Tuning a nanobody against a putative pterin-4-alpha-carbinolamine dehydratase

The surface that this nanobody covered on its target, a putative pterin-4-alpha-carbinolamine dehydratase, ran from a helix through a short loop and onto neighboring strands. Every structure and outcome described here came from computation, and none was measured in an assay.

The target sequence was: MPRLSEAEIAEQLAQRPDWSLENNEIVRTFRLANFPAAIAFVTHVAFLAEAAGHHPDIDIRYNRVRLALTTHDAGGLTEKDFALAAAIDEIMG

The starting nanobody was: QVQLVESGGGLVQAEGSLRLSCLVSGDYFDDDPQGWYRQAPGKQREFVARIISESNILYADSVRGRFTISKDNSKKTLYLQMGSLQPEDTAVYYCRLAASLVYWGQGTQVTVSS

The two are predicted to dock like this:
């Protein structure tokens, strides 16, 4: 999967504006109603990630879940990162 | 639950300025993404701007340099300062909050006459 250019990243982020570019990663923090809801959300993310063969870094702080996506083998962002971000956004509706 | 109420829309001449406000009430966090979208007749709703913090702002290319998004957490109000307005900016403007759910306001009409 080829690394995206800066222009391609900008275009992708305009379609997914709740995500932010941070140090060659795209990041979004989700706030859930409570801890069980946060764990359920992470479980859903885990199924999506496994099906895609692409996995985010996941940080859970009570009801807040920070997801960070990058493609390490490419040294940056690829279409895999944005495709998974899109699938994750659909959980939230 | 969260409610969003836009205000500040209206009719303005080309090259004019307008400031939109969105009062956000209910349970949300200061760093939940807040933003503005717009929809012109017969077109899809499109992204305008989003703020997470003063150091984390994103603009659509079509408005960069002309529009400024900001918020006042103490007043629970999101703003959009629109400058150098053109007829193609005519649309219904919606505020949006991405909290535990995604919330939308009912919209405010902005009409830019030539």
């Amino acid at each position: 999967m080829p690394r995206l250019s800066e222009a391609e990243i900008a275009e992708q982020l305009a379609q997914r504006p709740d995500w932010s570019l941070e140090n060659n990663e795209i990041v979004r923090t989700f706030r859930l109603a409570n801890f069980p809801a946060a764990i359920a959300f992470v479980t859903h993310v885990a199924f999506l990630a496994e099906a895609a063969g692409h996995h985010p870094d996941i940080d859970i702080r009570y009801n807040r879940v920070r997801l960070a996506l990058t493609t390490h083998d490419a040294g940056g962002l690829t279409e895999k990162d944005f495709a998974l971000a899109a699938a994750i956004d659909e959980i939230m509706g | 639950q969260v409610q969003l109420v836009e205000s500040g829309g209206g009719l303005v001449q080309a090259e004019g300025s307008l400031r939109l406000s969105c009062l956000v009430s209910g349970d949300y966090f200061d760093d939940d993404p807040q933003g503005w979208y717009r929809q012109a007749p017969g077109k899809q709703r499109e992204f305008v701007a989003r703020i997470i913090s003063e150091s984390n702002i994103l603009y659509a290319d079509s408005v960069r340099g002309r529009f400024t998004i900001s918020k006042d957490n103490s007043k629970k109000t999101l703003y959009l300062q629109m400058g150098s307005l053109q007829p193609e900016d005519t649309a219904v403007y919606y505020c949006r909050l991405a909290a535990s759910l995604v919330y939308w306001g009912q919209g405010t009409q902005v009409t830019v006459s030539s």

Residues are numbered sequentially along each chain, without an antibody numbering scheme. At the start, the binder's CDR1 loop faced target Arg31, Arg64 and Asp18. CDR2 lay over target Leu13, Pro17, Trp19 and Ser20, framework Phe47 also rested on Pro17, and CDR3 reached Asp18. Each design made one mutation in the parent sequence, meaning the best design so far, and was compared with it.

The first design changed binder alanine 98, in CDR3, to proline. The alanine had only grazed target Asp18 and Arg28. The variant was predicted to bind far worse, and it could not be placed reliably on the target. Proline restricts the backbone and removes an amide hydrogen, so it may have distorted the loop.

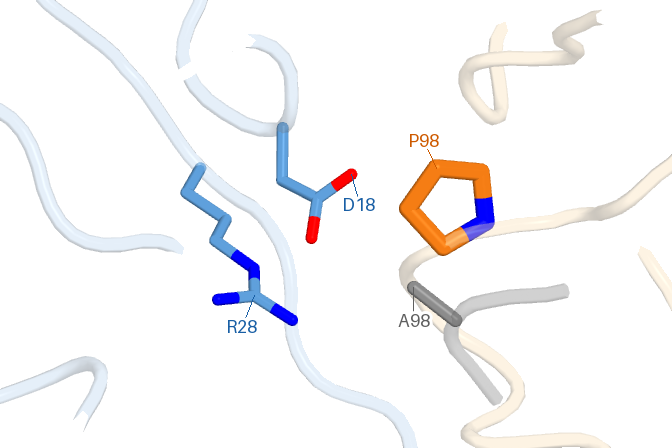
Binder alanine 98 to proline near target Asp18 and Arg28, with the old side chain gray, the new one orange and target residues blue. In every panel, a dashed line is a polar contact in that particular model; the text follows the consensus of the predictions, so the two can differ.

Binder arginine 96, also in CDR3, formed a salt bridge with target Asp18 and was mutated to asparagine. Grafting this onto the parent sequence greatly loosened its predicted grip. No dependable binding arrangement emerged, probably because the short, neutral asparagine had neither the reach nor the charge to pair with the aspartate.

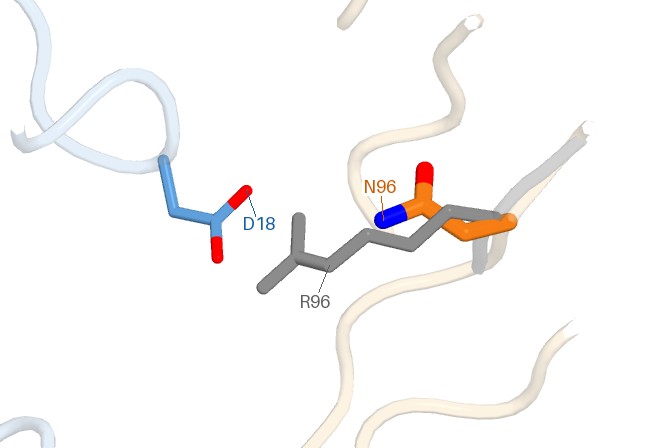
Binder arginine 96 to asparagine beside target Asp18, with the variant laid onto the parent's pose.

Another design changed binder alanine 98 to tyrosine, at the fringe of target Asp18 and Arg28. Predicted binding went down sharply, and the nanobody's placement became uncertain. A residue that makes little contact may still have little room around it, and the aromatic ring may not have fitted.

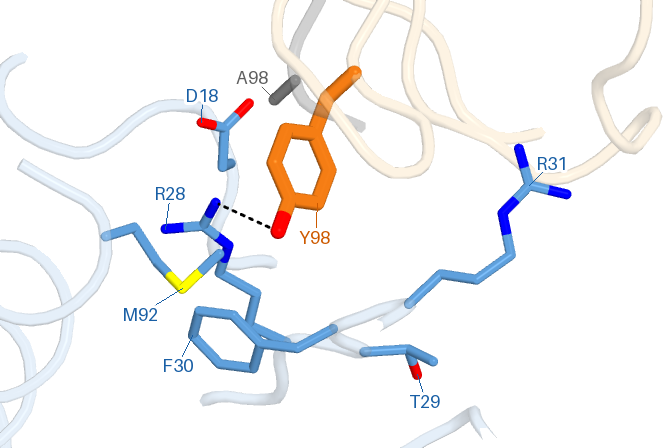
Binder alanine 98 to tyrosine with target Asp18, Arg28, Thr29, Phe30, Arg31 and Met92.

In CDR2, binder leucine 58 rested against target Leu13 and Pro17 and was changed to serine. Computationally, this design bound much less favorably than the parent sequence. It had no well-defined position on the target. A small polar side chain would cover this nonpolar patch poorly, which likely explained the loss.

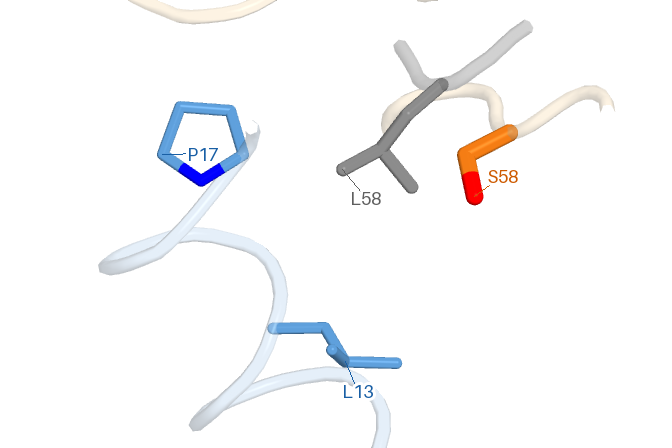
Binder leucine 58 to serine beside target Leu13 and Pro17.

Binder alanine 98, with its faint contact to target Asp18 and Arg28, was next mutated to methionine. The variant was predicted to bind worse, again without a trustworthy model of the complex. The penalty was smaller than for proline or tyrosine, perhaps because a flexible chain adapts more easily to a site suited to alanine.

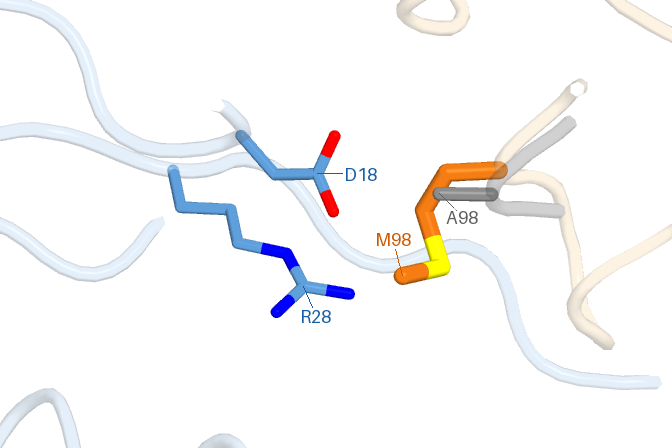
Binder alanine 98 to methionine near target Asp18 and Arg28.

Binder isoleucine 52, in CDR2, lightly brushed target Asp18 and Ser20 and was shortened to valine. This mutation greatly weakened the modelled grip and left the binding orientation unresolved. The sparse contacts did not explain so large an effect, though isoleucine may have supported the shape of the binder's own loop.

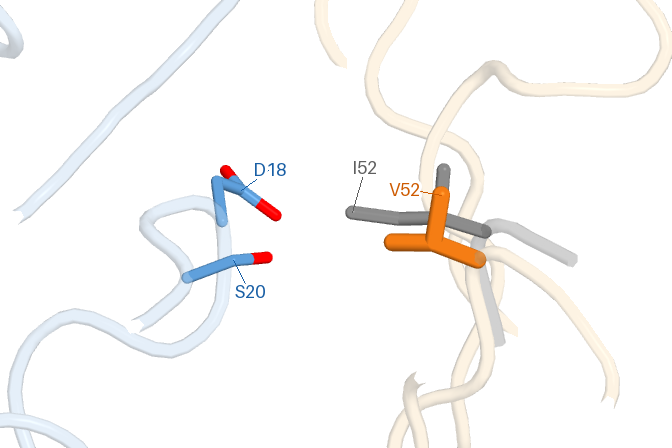
Binder isoleucine 52 to valine near target Asp18 and Ser20.

Nearby in CDR2, binder asparagine 56, which hydrogen-bonded to target Ser20, was changed to tyrosine. Computed binding fell steeply, and no convincing complex formed. The much larger ring probably could not reproduce that close polar contact and may have crowded the target's strand.

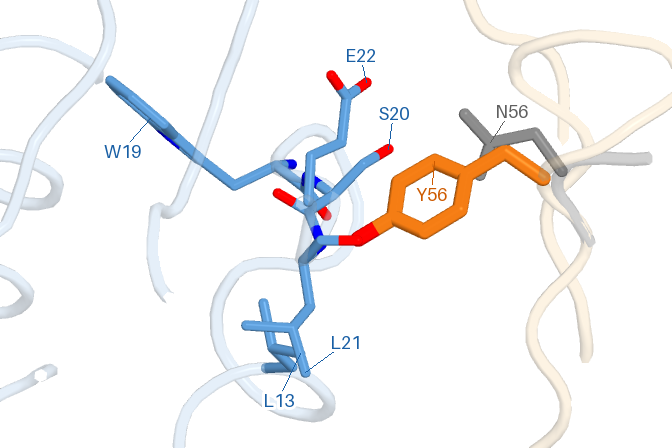
Binder asparagine 56 to tyrosine, laid onto the parent's pose, with target Leu13, Trp19, Ser20, Leu21 and Glu22.

In CDR1, binder phenylalanine 29 lay against target Arg31 and was mutated to glutamate. Computationally, the design bound more favorably than the parent sequence, and it became the new parent. Glu29 still lay against Arg31. Its methylene groups could plausibly preserve some packing while its negative charge complemented the target's arginines.

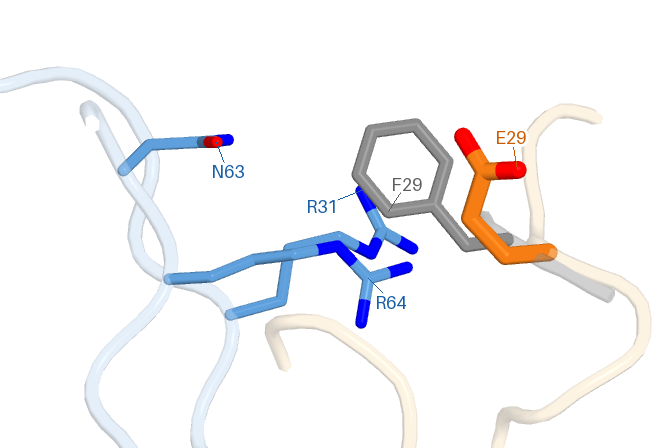
Binder phenylalanine 29 to glutamate with target Arg31, Asn63 and Arg64.

With Glu29 in place, binder asparagine 56, the hydrogen-bond partner of target Ser20, was changed to aspartate. The variant was predicted to bind about equally well and was not carried forward. Asp56 kept the hydrogen bond, suggesting that size and polarity mattered more here than charge.

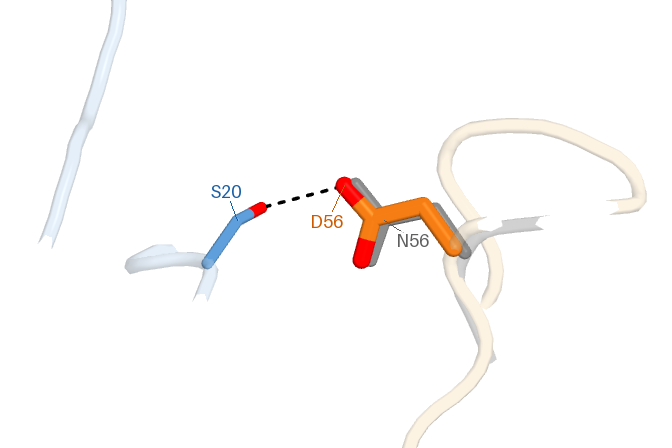
Binder asparagine 56 to aspartate beside target Ser20.

Binder isoleucine 52, in marginal contact with target Asp18 and Ser20, was then mutated to glutamate. Adding this to the parent sequence severely loosened its predicted hold, and the nanobody found no reliable seat. Repulsion from Asp18 may have contributed, but the valine result suggested that losing isoleucine's shape was costly in itself.

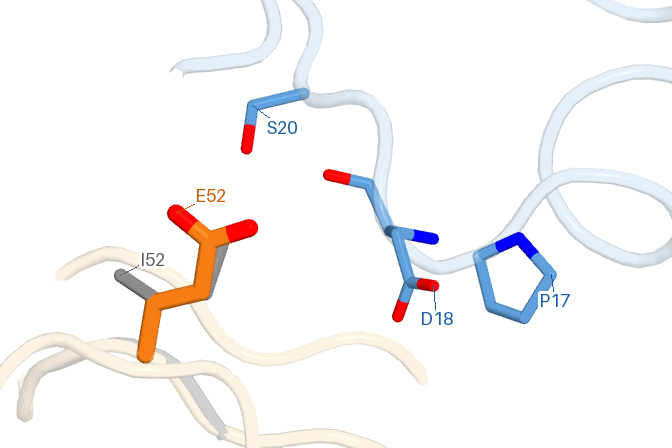
Binder isoleucine 52 to glutamate, laid onto the parent's pose, with target Pro17, Asp18 and Ser20.

Binder tyrosine 28, in CDR1, only skimmed target Arg31 and was changed to valine. Predicted binding went up, and Val28 joined Glu29 in the parent sequence. Valine itself hardly met Arg31 either, but neighboring binder Asp27 gained a salt bridge and a backbone hydrogen bond to that arginine. The benefit therefore seemed indirect, with the smaller, branched residue perhaps letting the loop settle closer.

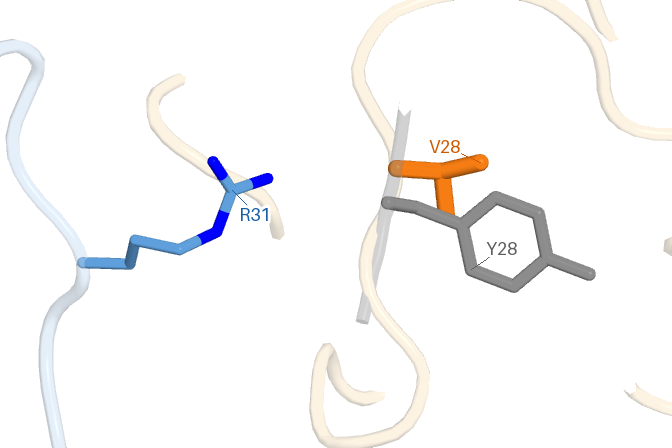
Binder tyrosine 28 to valine near target Arg31.

In this parent, binder glutamate 29 leaned on target Arg31 and formed a salt bridge with Arg64. It was shortened to aspartate. In the computation, the design bound less favorably than the parent sequence. Asp29 kept the packing and formed salt bridges with both arginines, so the contacts did not explain the decline. Glutamate's extra length may have allowed a less strained geometry.

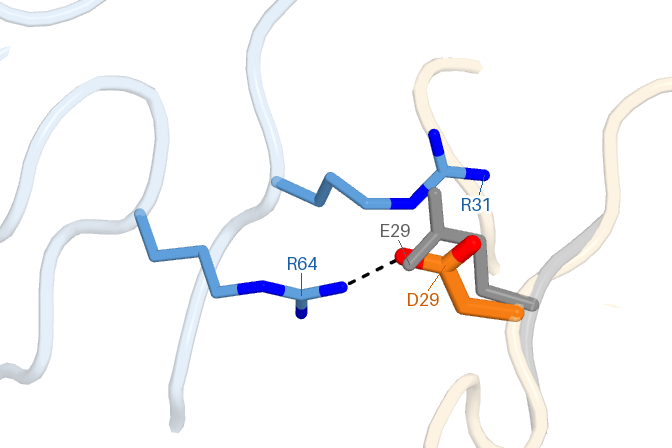
Binder glutamate 29 to aspartate with target Arg31 and Arg64.

Binder arginine 50, in CDR2, was mutated to tryptophan. The arginine had hydrogen-bonded to target Ser20 and to the backbone of Pro17 and Trp19, while also resting on Pro17. The variant was predicted to bind far worse and could not be positioned with confidence. A rigid indole with a single donor probably could not replace the spread of hydrogen bonds that arginine offers.

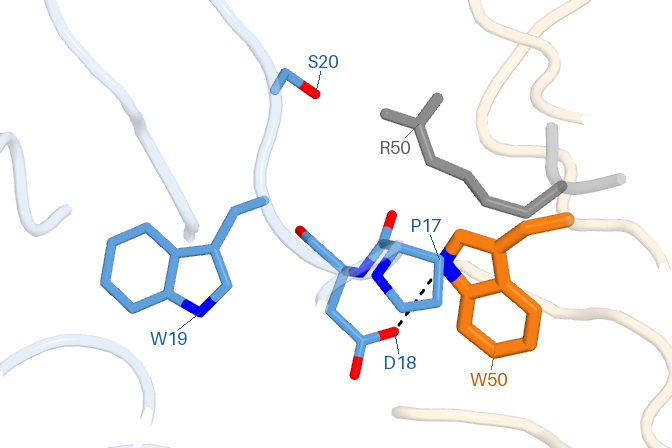
Binder arginine 50 to tryptophan with target Pro17, Asp18, Trp19 and Ser20.

Binder glutamate 29, packed against target Arg31 and paired with Arg64, was changed back to phenylalanine. Placing this mutation in the parent sequence greatly loosened the computed grip. The ring touched both arginines but could form no salt bridge, and binder Phe47 lost its contact with target Ala14. This supported the inference that packing alone served the site less well than packing with a negative charge.

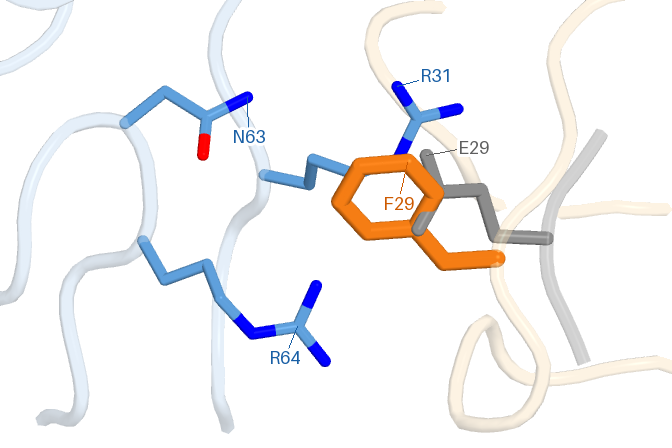
Binder glutamate 29 to phenylalanine with target Arg31, Asn63 and Arg64.

Another design changed binder isoleucine 52, which scarcely reached target Asp18 and Ser20, to histidine. Predicted binding dropped sharply. Yet His52 packed against target Asp18 and hydrogen-bonded to Ser20 and the backbone of Pro17, so added contacts were no guarantee of improvement. As with valine and glutamate, the cost may have lain in losing isoleucine's fit within the binder.

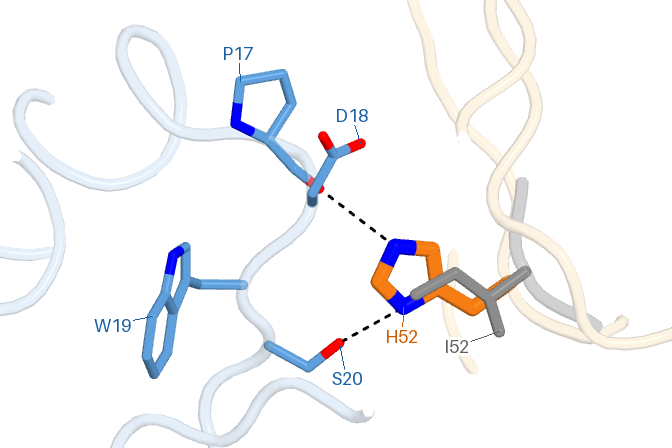
Binder isoleucine 52 to histidine with target Pro17, Asp18, Trp19 and Ser20.

In CDR3, binder serine 100 made only glancing contact with target Arg31 and Met92 and was mutated to threonine. Computationally, this design bound more favorably, and Thr100 entered the parent sequence alongside Val28 and Glu29. The threonine nestled against target Arg31 and Leu32. Its extra methyl group likely filled a small gap while the hydroxyl was preserved.

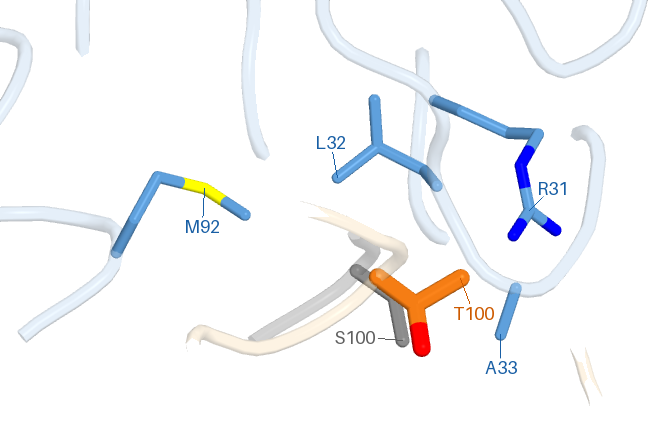
Binder serine 100 to threonine with target Arg31, Leu32, Ala33 and Met92.

Binder aspartate 31, in CDR1, formed a salt bridge with target Arg64 and was changed to isoleucine. The variant was predicted to bind far worse. Ile31 made no lasting contact, and target Arg31 lost its hydrogen bond and salt bridge with binder Asp27 as well as its packing with Glu29. Binder Thr100 gained a hydrogen bond to that arginine's backbone, which evidently did not compensate. The aspartate probably helped hold much of CDR1 in place.

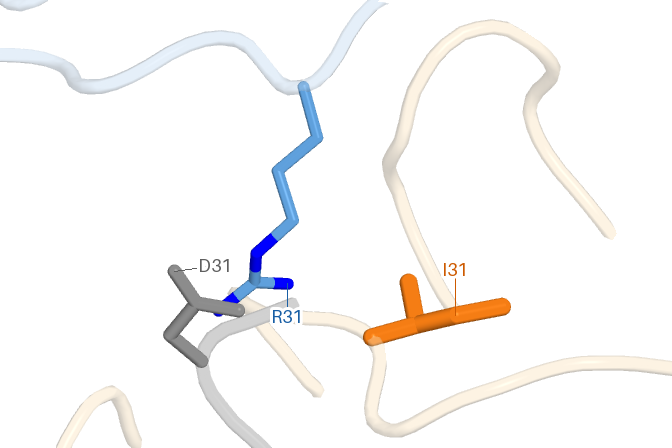
Binder aspartate 31 to isoleucine with target Arg31, the parent binder laid onto the new pose.

The adjacent binder aspartate 32, salt-bridged to target Arg31, was mutated to threonine. Grafting this onto the parent sequence greatly weakened its predicted grip. Thr32 had no consistent contact with the target, and Arg31 also lost the backbone hydrogen bond with binder Asp27 and the packing with Thr100. The carboxylate may have held the flexible arginine where those other residues could reach it.

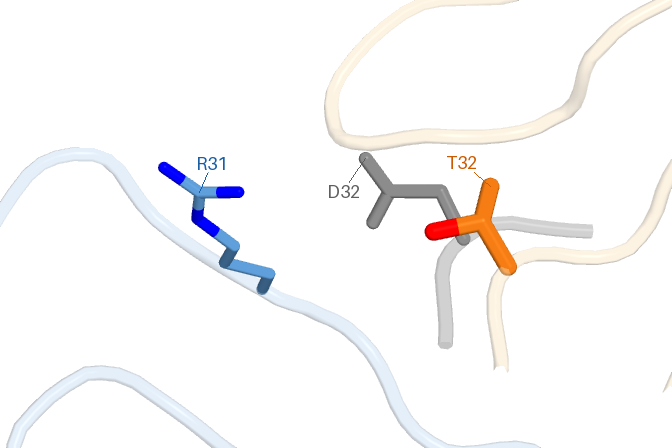
Binder aspartate 32 to threonine near target Arg31.

Binder asparagine 56, still hydrogen-bonded to target Ser20, was again changed to aspartate, now in a parent that also carried Val28 and Thr100. Predicted binding stayed about level, and the asparagine was retained. Asp56 preserved the hydrogen bond as before, so these similarly sized residues appeared interchangeable in both backgrounds.

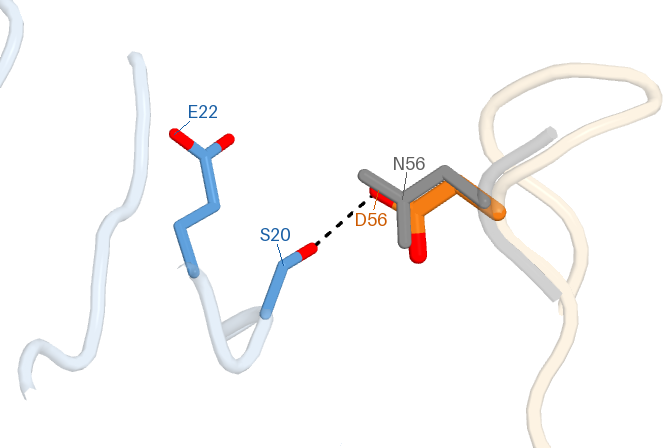
Binder asparagine 56 to aspartate with target Ser20 and Glu22.

The best design overall combined tyrosine 28 to valine, phenylalanine 29 to glutamate and serine 100 to threonine. It was predicted to bind far better than the starting nanobody, with a confidently modelled interface in which binder Glu29 formed salt bridges with both target Arg31 and Arg64.

Its sequence was: QVQLVESGGGLVQAEGSLRLSCLVSGDVEDDDPQGWYRQAPGKQREFVARIISESNILYADSVRGRFTISKDNSKKTLYLQMGSLQPEDTAVYYCRLAATLVYWGQGTQVTVSS

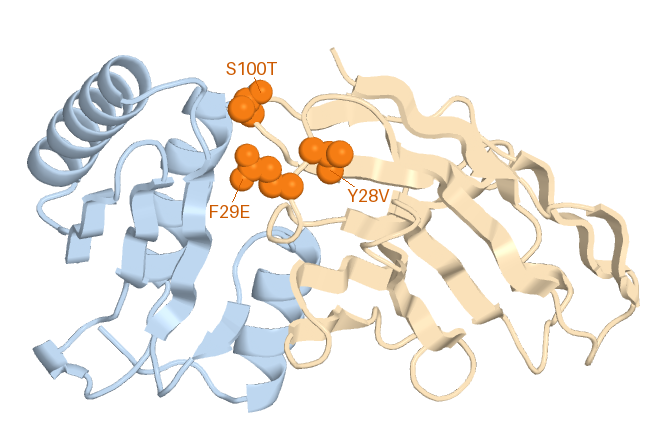
The whole final complex, with the target pale blue, the binder pale orange and side chains that differ from the start shown as orange spheres.

Against this target, the predictions favored an acidic CDR1 facing target Arg31 and Arg64. That meant aspartate at binder positions 31 and 32, and glutamate at 29 in preference to aspartate or phenylalanine. Valine at binder position 28 seemed to help Asp27 join this network, and threonine at 100 added compact packing against target Arg31 and Leu32.

Across the rest of the surface, the predictions favored keeping binder Arg96 for target Asp18, binder Arg50 for the backbone of target Pro17 and Trp19, and nonpolar binder Leu58 for target Leu13 and Pro17. Target Ser20 was suited by a small hydrogen-bonding residue, asparagine or aspartate, at binder position 56. The predictions disfavored neutralizing the salt bridges, placing aromatic rings at binder positions 50 or 56, and making position 58 small and polar. They also disfavored every replacement tried for binder Ile52 and Ala98, even though both residues hardly touched the target.